Target, an ACT domain-containing protein from unclassified Mesosutterella: MEAAFKEAGLALQACPYLFAVAKIADPSGIDWSVPWTFVSSTPGELSIVCQEKALPASARPVSYGWKMIRVIGKMPFDAVGVMASLSGALAREGIPLLAFSSYDTDFLFVKSVHCSRALEALEKGGCRVRR

Starting minibinder: MRILTIIRGEDEYLRVVFIEDDNDDDKKFTRMYAYVIKSLEELKKVLKLSPDEALEYLKKSKGRFFKRVFS

Structure prediction before any mutation:
Amino acid sequence: MEAAFKEAGLALQACPYLFAVAKIADPSGIDWSVPWTFVSSTPGELSIVCQEKALPASARPVSYGWKMIRVIGKMPFDAVGVMASLSGALAREGIPLLAFSSYDTDFLFVKSVHCSRALEALEKGGCRVRR
Amino acid sequence: MRILTIIRGEDEYLRVVFIEDDNDDDKKFTRMYAYVIKSLEELKKVLKLSPDEALEYLKKSKGRFFKRVFS
């Protein structure tokens, strides 16, 4: 496991909501008042990760039953390799994931059935898991 | 390729994050740009633009444009 996140004392927390991952035709049905909504755009495609109850009516196809694990606190501006280390720990356990980075922090999404095992793997790698 | 992501976190502000891969002197880099959007009207404008047009529009946002580079 990379020394950077062990030495930084990274704290992780699973968000209490269930999330859906889906494609959407356009952004018009997105309820931005609901916390924890992630919309990704590439030419010709929009996708969304959001709380299941906030899923737009146009969403298709949909994958339900995801949990969000987020890094708590601010990451150093030059904290290179943190996401790669987190993703690597889950990949070694065979746990599929989605990852997003913002300027301030990182987010991992795993299927809810894998969430406890994912947190254990990250804790063994040196992260602090907050409940 | 340039990926645009819009994130509504816990607070009321929306963050627009662009991630792109690039080559500079035959080295591959990933660049992250981030902006804070303060209104739904600005968000609607950004979502009508292509990722490239949106990035150019947001680069003119004083005090809200941030850049981060990985390799």

All structures and binding outcomes here are computed predictions, not measurements.

## Round 1

The change is Arg8→Lys, in the binder's first strand. The arginine hydrogen-bonds to the backbone of target Trp32 and Ser33 and lies against Trp32, Val34, Pro35 and Thr37.

Predicted binding under Arg8→Lys is greatly improved, and this becomes the working design. Lys8 keeps only the contact with target Trp32 and the main-chain pairing with Trp36 and Thr37. A slimmer side chain may let the paired strands settle together, though the contacts alone do not explain so large a gain.

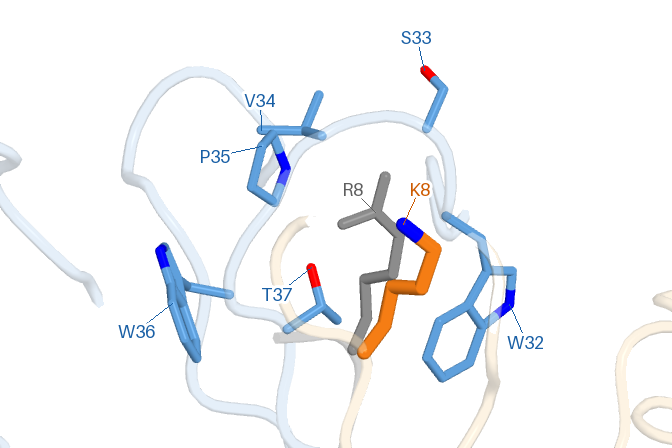
Arg8→Lys, with the old side chain in gray, the new one in orange and target residues Trp32 through Thr37 in blue. These views use one predicted model apiece and draw its polar contacts as dashes; the discussion ignores those that don't recur across predictions.

## Round 2

In Leu55→Phe + Phe66→Arg + Lys67→Leu, only Phe66, in the fourth strand, starts with a steady partner, target Tyr103. Leu55 sits in the binder's second helix.

If tested, this combination should come out level with the working design, and it is not kept. Arg66 still rests on target Tyr103, Leu67 grazes it, and Phe55 makes no lasting contact. Binder Arg68 gains a salt bridge to target Asp106, without evident benefit.

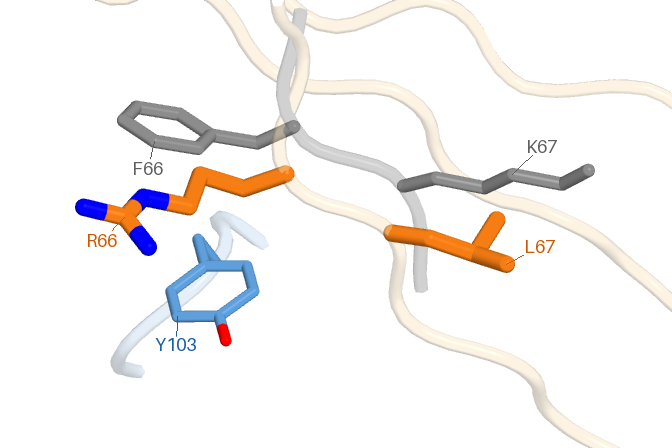
Phe66→Arg and Lys67→Leu beside target Tyr103.

## Round 3

Next is Ile6→Val + Leu14→Phe + Val17→Asn. Binder Ile6 pairs with the backbone of target Val39 and, like Leu14 in the second strand, leans on target Trp32. Val17 brushes target Ser101 and Ser102.

With these changes in the binder, predicted affinity rises, and all three are carried forward. Val6 and Phe14 keep their predecessors' partners, while Asn17 lightly meets the target loop from Ser101 to Tyr103. An aromatic ring may suit the tryptophan, and an amide the polar serines, but their contributions are not separated here.

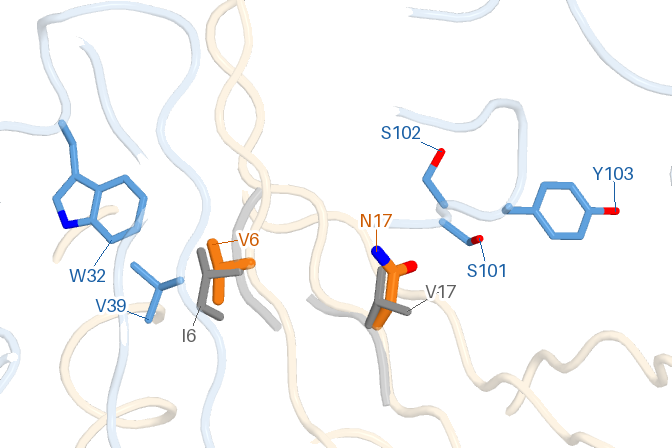
Ile6→Val and Val17→Asn with target Trp32, Val39 and Ser101 through Tyr103.

## Round 4

Thr5→Glu alters a first-strand residue that sits against target Phe100.

For binding, the change is predicted to be neutral, so Thr5 stays. Glu5 reaches target Ser40 as well as Phe100. Its methylene groups probably stand in for the threonine's small packing surface, while its charge finds no salt-bridge partner.

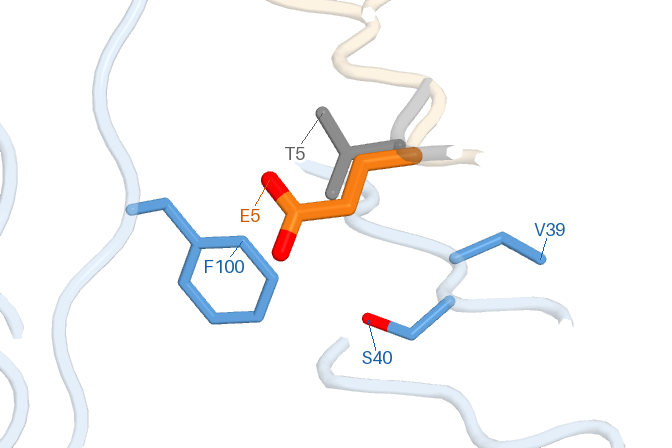
Thr5→Glu with target Val39, Ser40 and Phe100.

## Round 5

Lys48→Asn falls in the binder's first helix, where the lysine has no lasting contact with the target.

Modelled binding under Lys48→Asn is preserved, and the working design is unchanged. Asn48 only skims target Pro27. The position seems too peripheral for the loss of charge or length to matter.

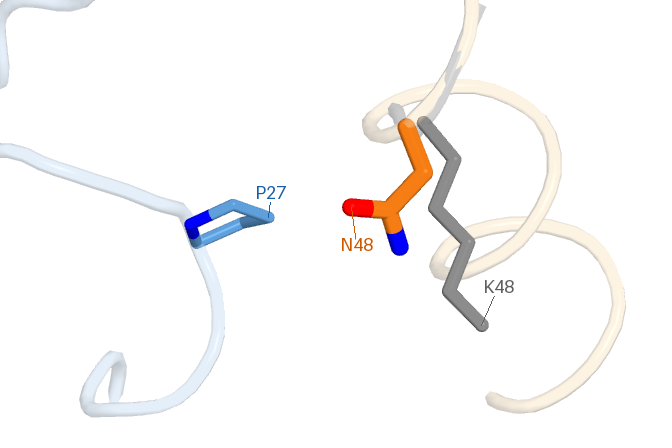
Lys48→Asn near target Pro27.

## Round 6

Phe66→Arg now comes alone. In the current working design Phe66 has no steady partner, and its neighbors Phe65 and Lys67 cover target Tyr103.

If tested, Phe66→Arg should come out even with the working design, so it is set aside. Arg66 settles onto target Tyr103 and binder Arg68 hydrogen-bonds to the backbone of target Ser102. Meanwhile binder Phe65 leaves the tyrosine and Lys67 loses its packing against target Phe77, so gains and losses may cancel.

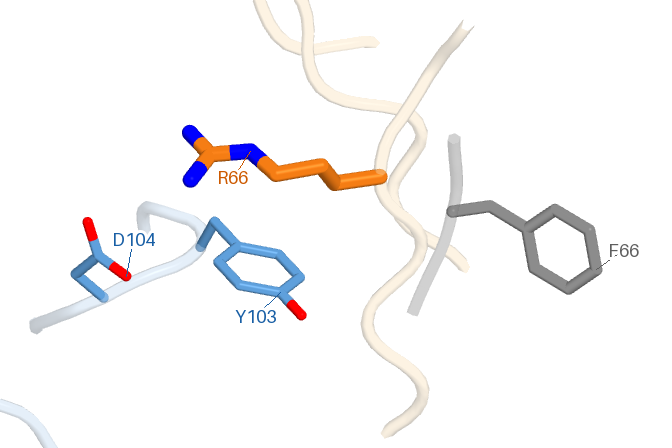
Phe66→Arg with target Tyr103 and Asp104, the old binder overlaid on the new pose.

## Round 7

Thr5→Glu + Val6→Ser + Ile7→Leu rewrites the middle of the first strand. Thr5 meets target Phe100, Val6 meets target Trp32 and Val39, and Ile7 nestles against target Phe38 and Phe107.

When these go into the binder, predicted affinity falls sharply, and they are dropped. The variant cannot be placed reliably on the target, so its contacts are unknown. Since Glu5 alone is tolerated, suspicion falls on the other two changes: serine removes nonpolar surface beside the tryptophan, and leucine presents a different shape to the phenylalanines. Both also give up the β-branching that favors a strand.

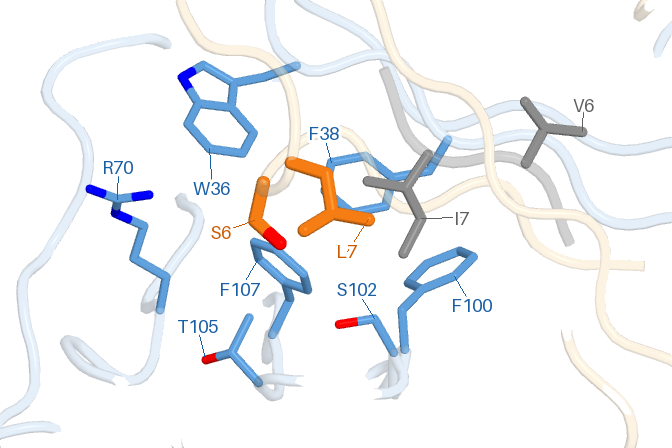
Ile7→Leu and Val6→Ser, overlaid on the earlier design's pose, with target residues including Trp36, Phe38, Phe100 and Phe107.

## Round 8

Ala34→Ser adds a hydroxyl in the third strand, where the alanine's methyl group touches target Tyr103.

The computed effect on binding is neutral, and Ala34 remains. Ser34 makes only a glancing contact with the tyrosine. Either small side chain apparently fits, suggesting that this contact contributes little.

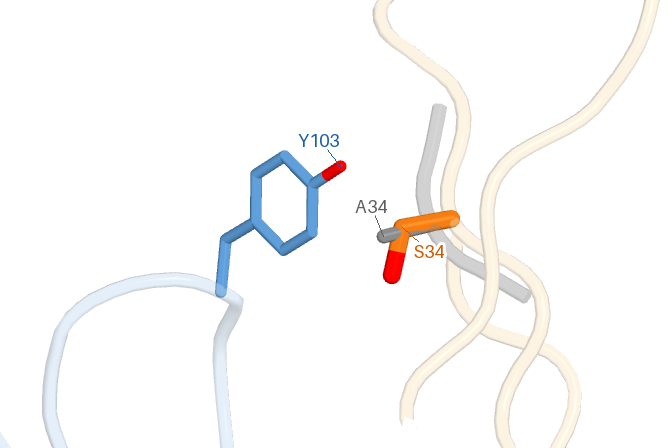
Ala34→Ser beside target Tyr103.

## Round 9

Phe65→Pro + Phe66→Arg + Lys67→Leu spans the entry from a loop into the fourth strand. Phe65 lies on target Tyr103, and Phe66 has no steady contact. Lys67 touches target Tyr103 and Phe77 and hydrogen-bonds to the latter's backbone.

Predicted binding under these changes is improved, and they join the working design. Pro65 has no stable target contact, Arg66 takes over on target Tyr103, and Leu67 grazes it. Binder Met32 also reaches that ring, and Arg68 bonds to the backbone of target Ser102. Proline may stiffen the loop in a helpful shape. It is absent from the neutral variants of rounds 2 and 6, but without a test of it alone, the gain belongs to the combination.

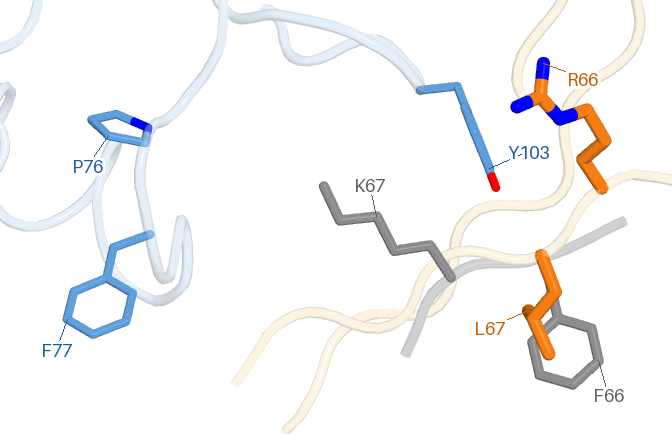
Lys67→Leu and Phe66→Arg with target Pro76, Phe77 and Tyr103.

## Round 10

The changes are Arg2→His + Val6→Ala + Leu47→Gln. Arg2, near the binder's N-terminus, brushes target Ser41. Val6 contacts target Trp32 and pairs with Val39, and Leu47 in the first helix rests on target Pro27.

If tested, this set should come out behind the working design, and it is discarded. All three new residues keep the same partners, though binder Ile7 loses target Phe107. Alanine offers the tryptophan less surface and glutamine is a polar match for proline, so weaker hydrophobic packing at either site is a plausible cause.

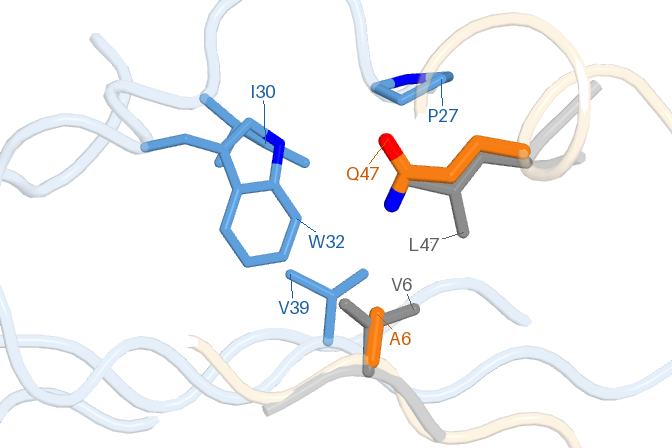
Val6→Ala and Leu47→Gln with target Pro27, Ile30, Trp32 and Val39.

## Round 11

Thr5→Gln replaces a threonine that now sits against target Ser40.

With glutamine in the binder, expected affinity holds, and Thr5 is retained. Gln5 makes faint contacts with target Val39 and Phe100 through Ser102. As with glutamate, a longer polar side chain seems to fit without finding a strong partner.

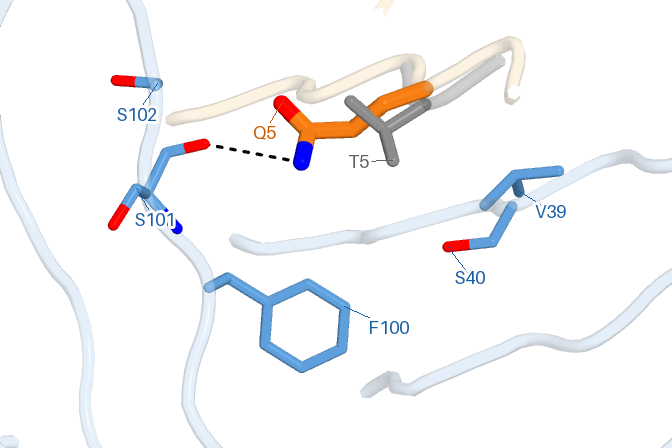
Thr5→Gln with target Val39, Ser40 and Phe100 through Ser102.

## Round 12

In Thr5→Gln + Phe14→Tyr + Arg66→Lys, the outgoing residues touch target Ser40, Trp32 and Tyr103, respectively.

For binding, the trio is predicted to be neutral and is not adopted. Gln5 again makes only light contacts, Tyr14 stays on target Trp32, and Lys66 stays on target Tyr103. The latter two changes probably conserve the relevant chemistry, a ring beside the tryptophan and a long cationic chain along the tyrosine.

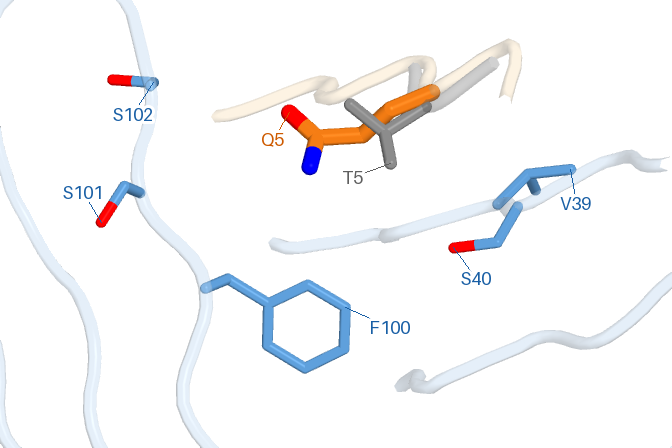
Thr5→Gln among target Val39, Ser40, Phe100, Ser101 and Ser102.

## Round 13

This round makes Ile7→Arg + Glu10→Ser + Leu43→Trp. Ile7 fits against target Phe38, Ser102 and Phe107. Glu10, in the following loop, touches target Trp36, and Leu43 in the first helix touches target Trp32.

Modelled binding under these changes is severely impaired, and none is kept. The binder shifts, with Arg7 pairing with the backbone of target Trp36 and Thr37, and Ile3 replacing Leu4 opposite target Ser41. Ser10 loses contact, while Trp43 spreads over target Pro27, Trp32 and Val39. The strand appears to slip by one residue, perhaps because arginine is poorly accommodated in the hydrophobic patch, though the bulky Trp43 could also displace it.

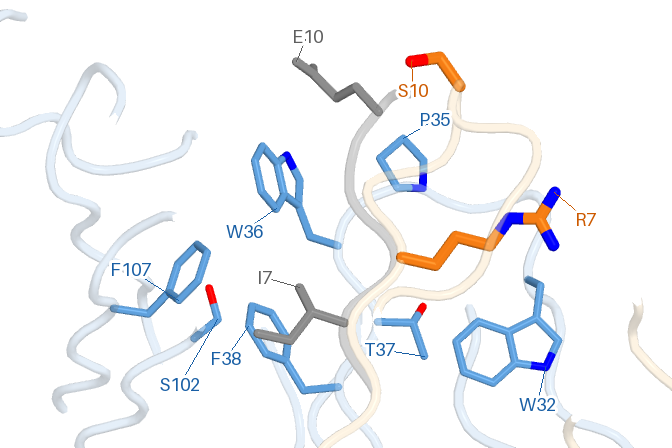
Ile7→Arg and Glu10→Ser with target Trp32, Pro35 through Phe38, Ser102 and Phe107.

## Round 14

Val6→Ile restores the starting residue where valine touches target Trp32 and pairs with Val39.

If tested, this reversal should come out level with the working design, so Val6 stays. Ile6 keeps both interactions and adds packing against target Val39. Either β-branched residue seems adequate, which suggests that the gain in round 3 owes more to binder Phe14, Asn17 or both.

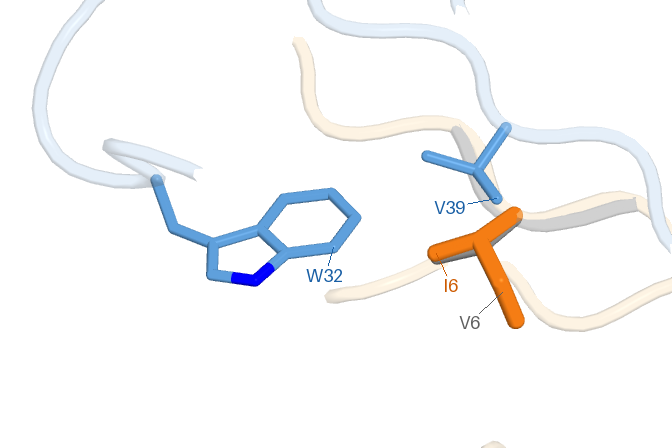
Val6→Ile with target Trp32 and Val39.

## Round 15

Before Ala34→Ser + Leu43→Val + Lys48→Asn, Ala34 meets target Tyr103, Leu43 meets target Trp32, and Lys48 has no steady partner.

When all three go into the binder, computed affinity holds, and the working design stands. Ser34 stays on the tyrosine, Asn48 reaches target Pro27, and the shorter Val43 scarcely reaches the tryptophan. Binder Leu47 gains contacts with target Trp32 and Val39, possibly making up the difference.

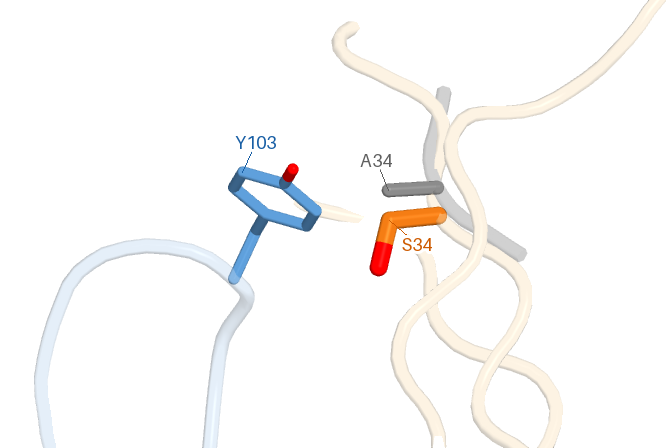
Ala34→Ser next to target Tyr103.

## Round 16

The changes are Thr5→Glu + Ala34→Ser + Ser61→Thr. Thr5 touches target Ser40 and Ala34 touches target Tyr103, while Ser61 in the second helix makes no regular contact.

The predicted effect on binding is neutral, and the set is not carried forward. Glu5 adds target Phe100, Ser34 loosens from the tyrosine, and Thr61 remains unengaged. Binder Arg68 gains a salt bridge with target Asp106 but loses its bond to the Tyr103 backbone, perhaps an even trade.

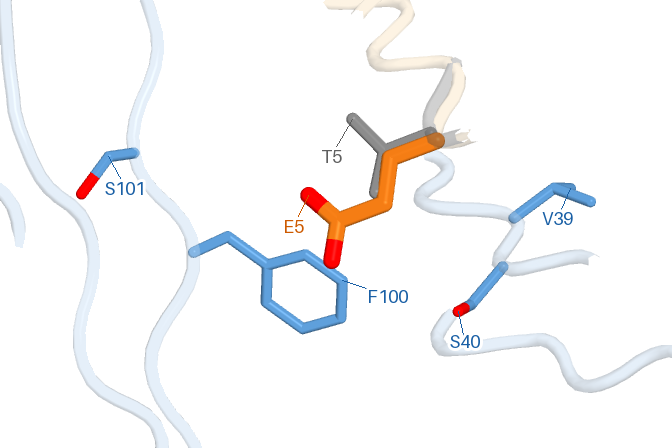
Thr5→Glu with target Val39, Ser40, Phe100 and Ser101.

## Final design

The best design is the one from round 9, predicted to bind far better than the start and with a confidently modelled interface. It carries Ile6→Val + Arg8→Lys + Leu14→Phe + Val17→Asn + Phe65→Pro + Phe66→Arg + Lys67→Leu.

Final sequence: MRILTVIKGEDEYFRVNFIEDDNDDDKKFTRMYAYVIKSLEELKKVLKLSPDEALEYLKKSKGRPRLRVFS

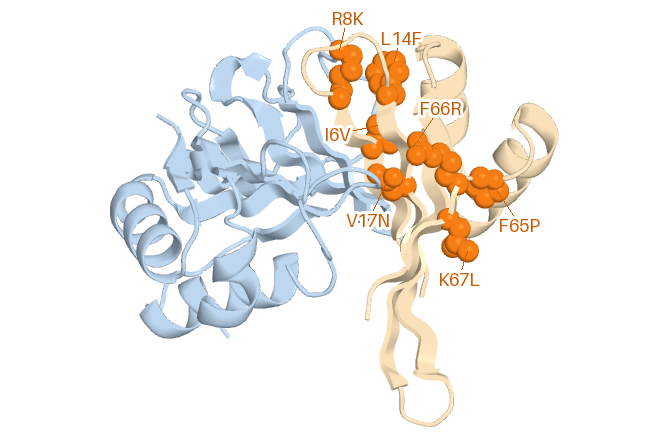
The final complex, with the target in pale blue, the binder in pale orange and side chains that differ from the start as orange spheres.

## What the target wants

The predictions favor a binder whose first strand pairs with the target's strand from Trp36 to Ser41, through the backbone of binder positions 4, 6 and 8. Lysine in place of arginine at position 8 is the clearest single gain. Position 6 suits valine or isoleucine, and isoleucine at position 7 fits against target Phe38 and Phe107.

Two target rings gather much of the remaining modelled interface. Trp32 is surrounded by binder Val6, Lys8, Leu40, Leu43 and an aromatic residue at 14, either phenylalanine or tyrosine. Target Tyr103 is met by binder Met32, a small residue at 34, Arg68, and arginine or lysine at 66, favored together with Pro65 and Leu67. Binder positions 5 and 48 accept the polar replacements tried without predicted benefit.

The predictions disfavor combinations that shrink position 6 to alanine or serine, or replace Ile7 with leucine or arginine. None of these changes is tested alone, but every variant that falls behind includes at least one, so keeping this pair hydrophobic and β-branched is the safest choice.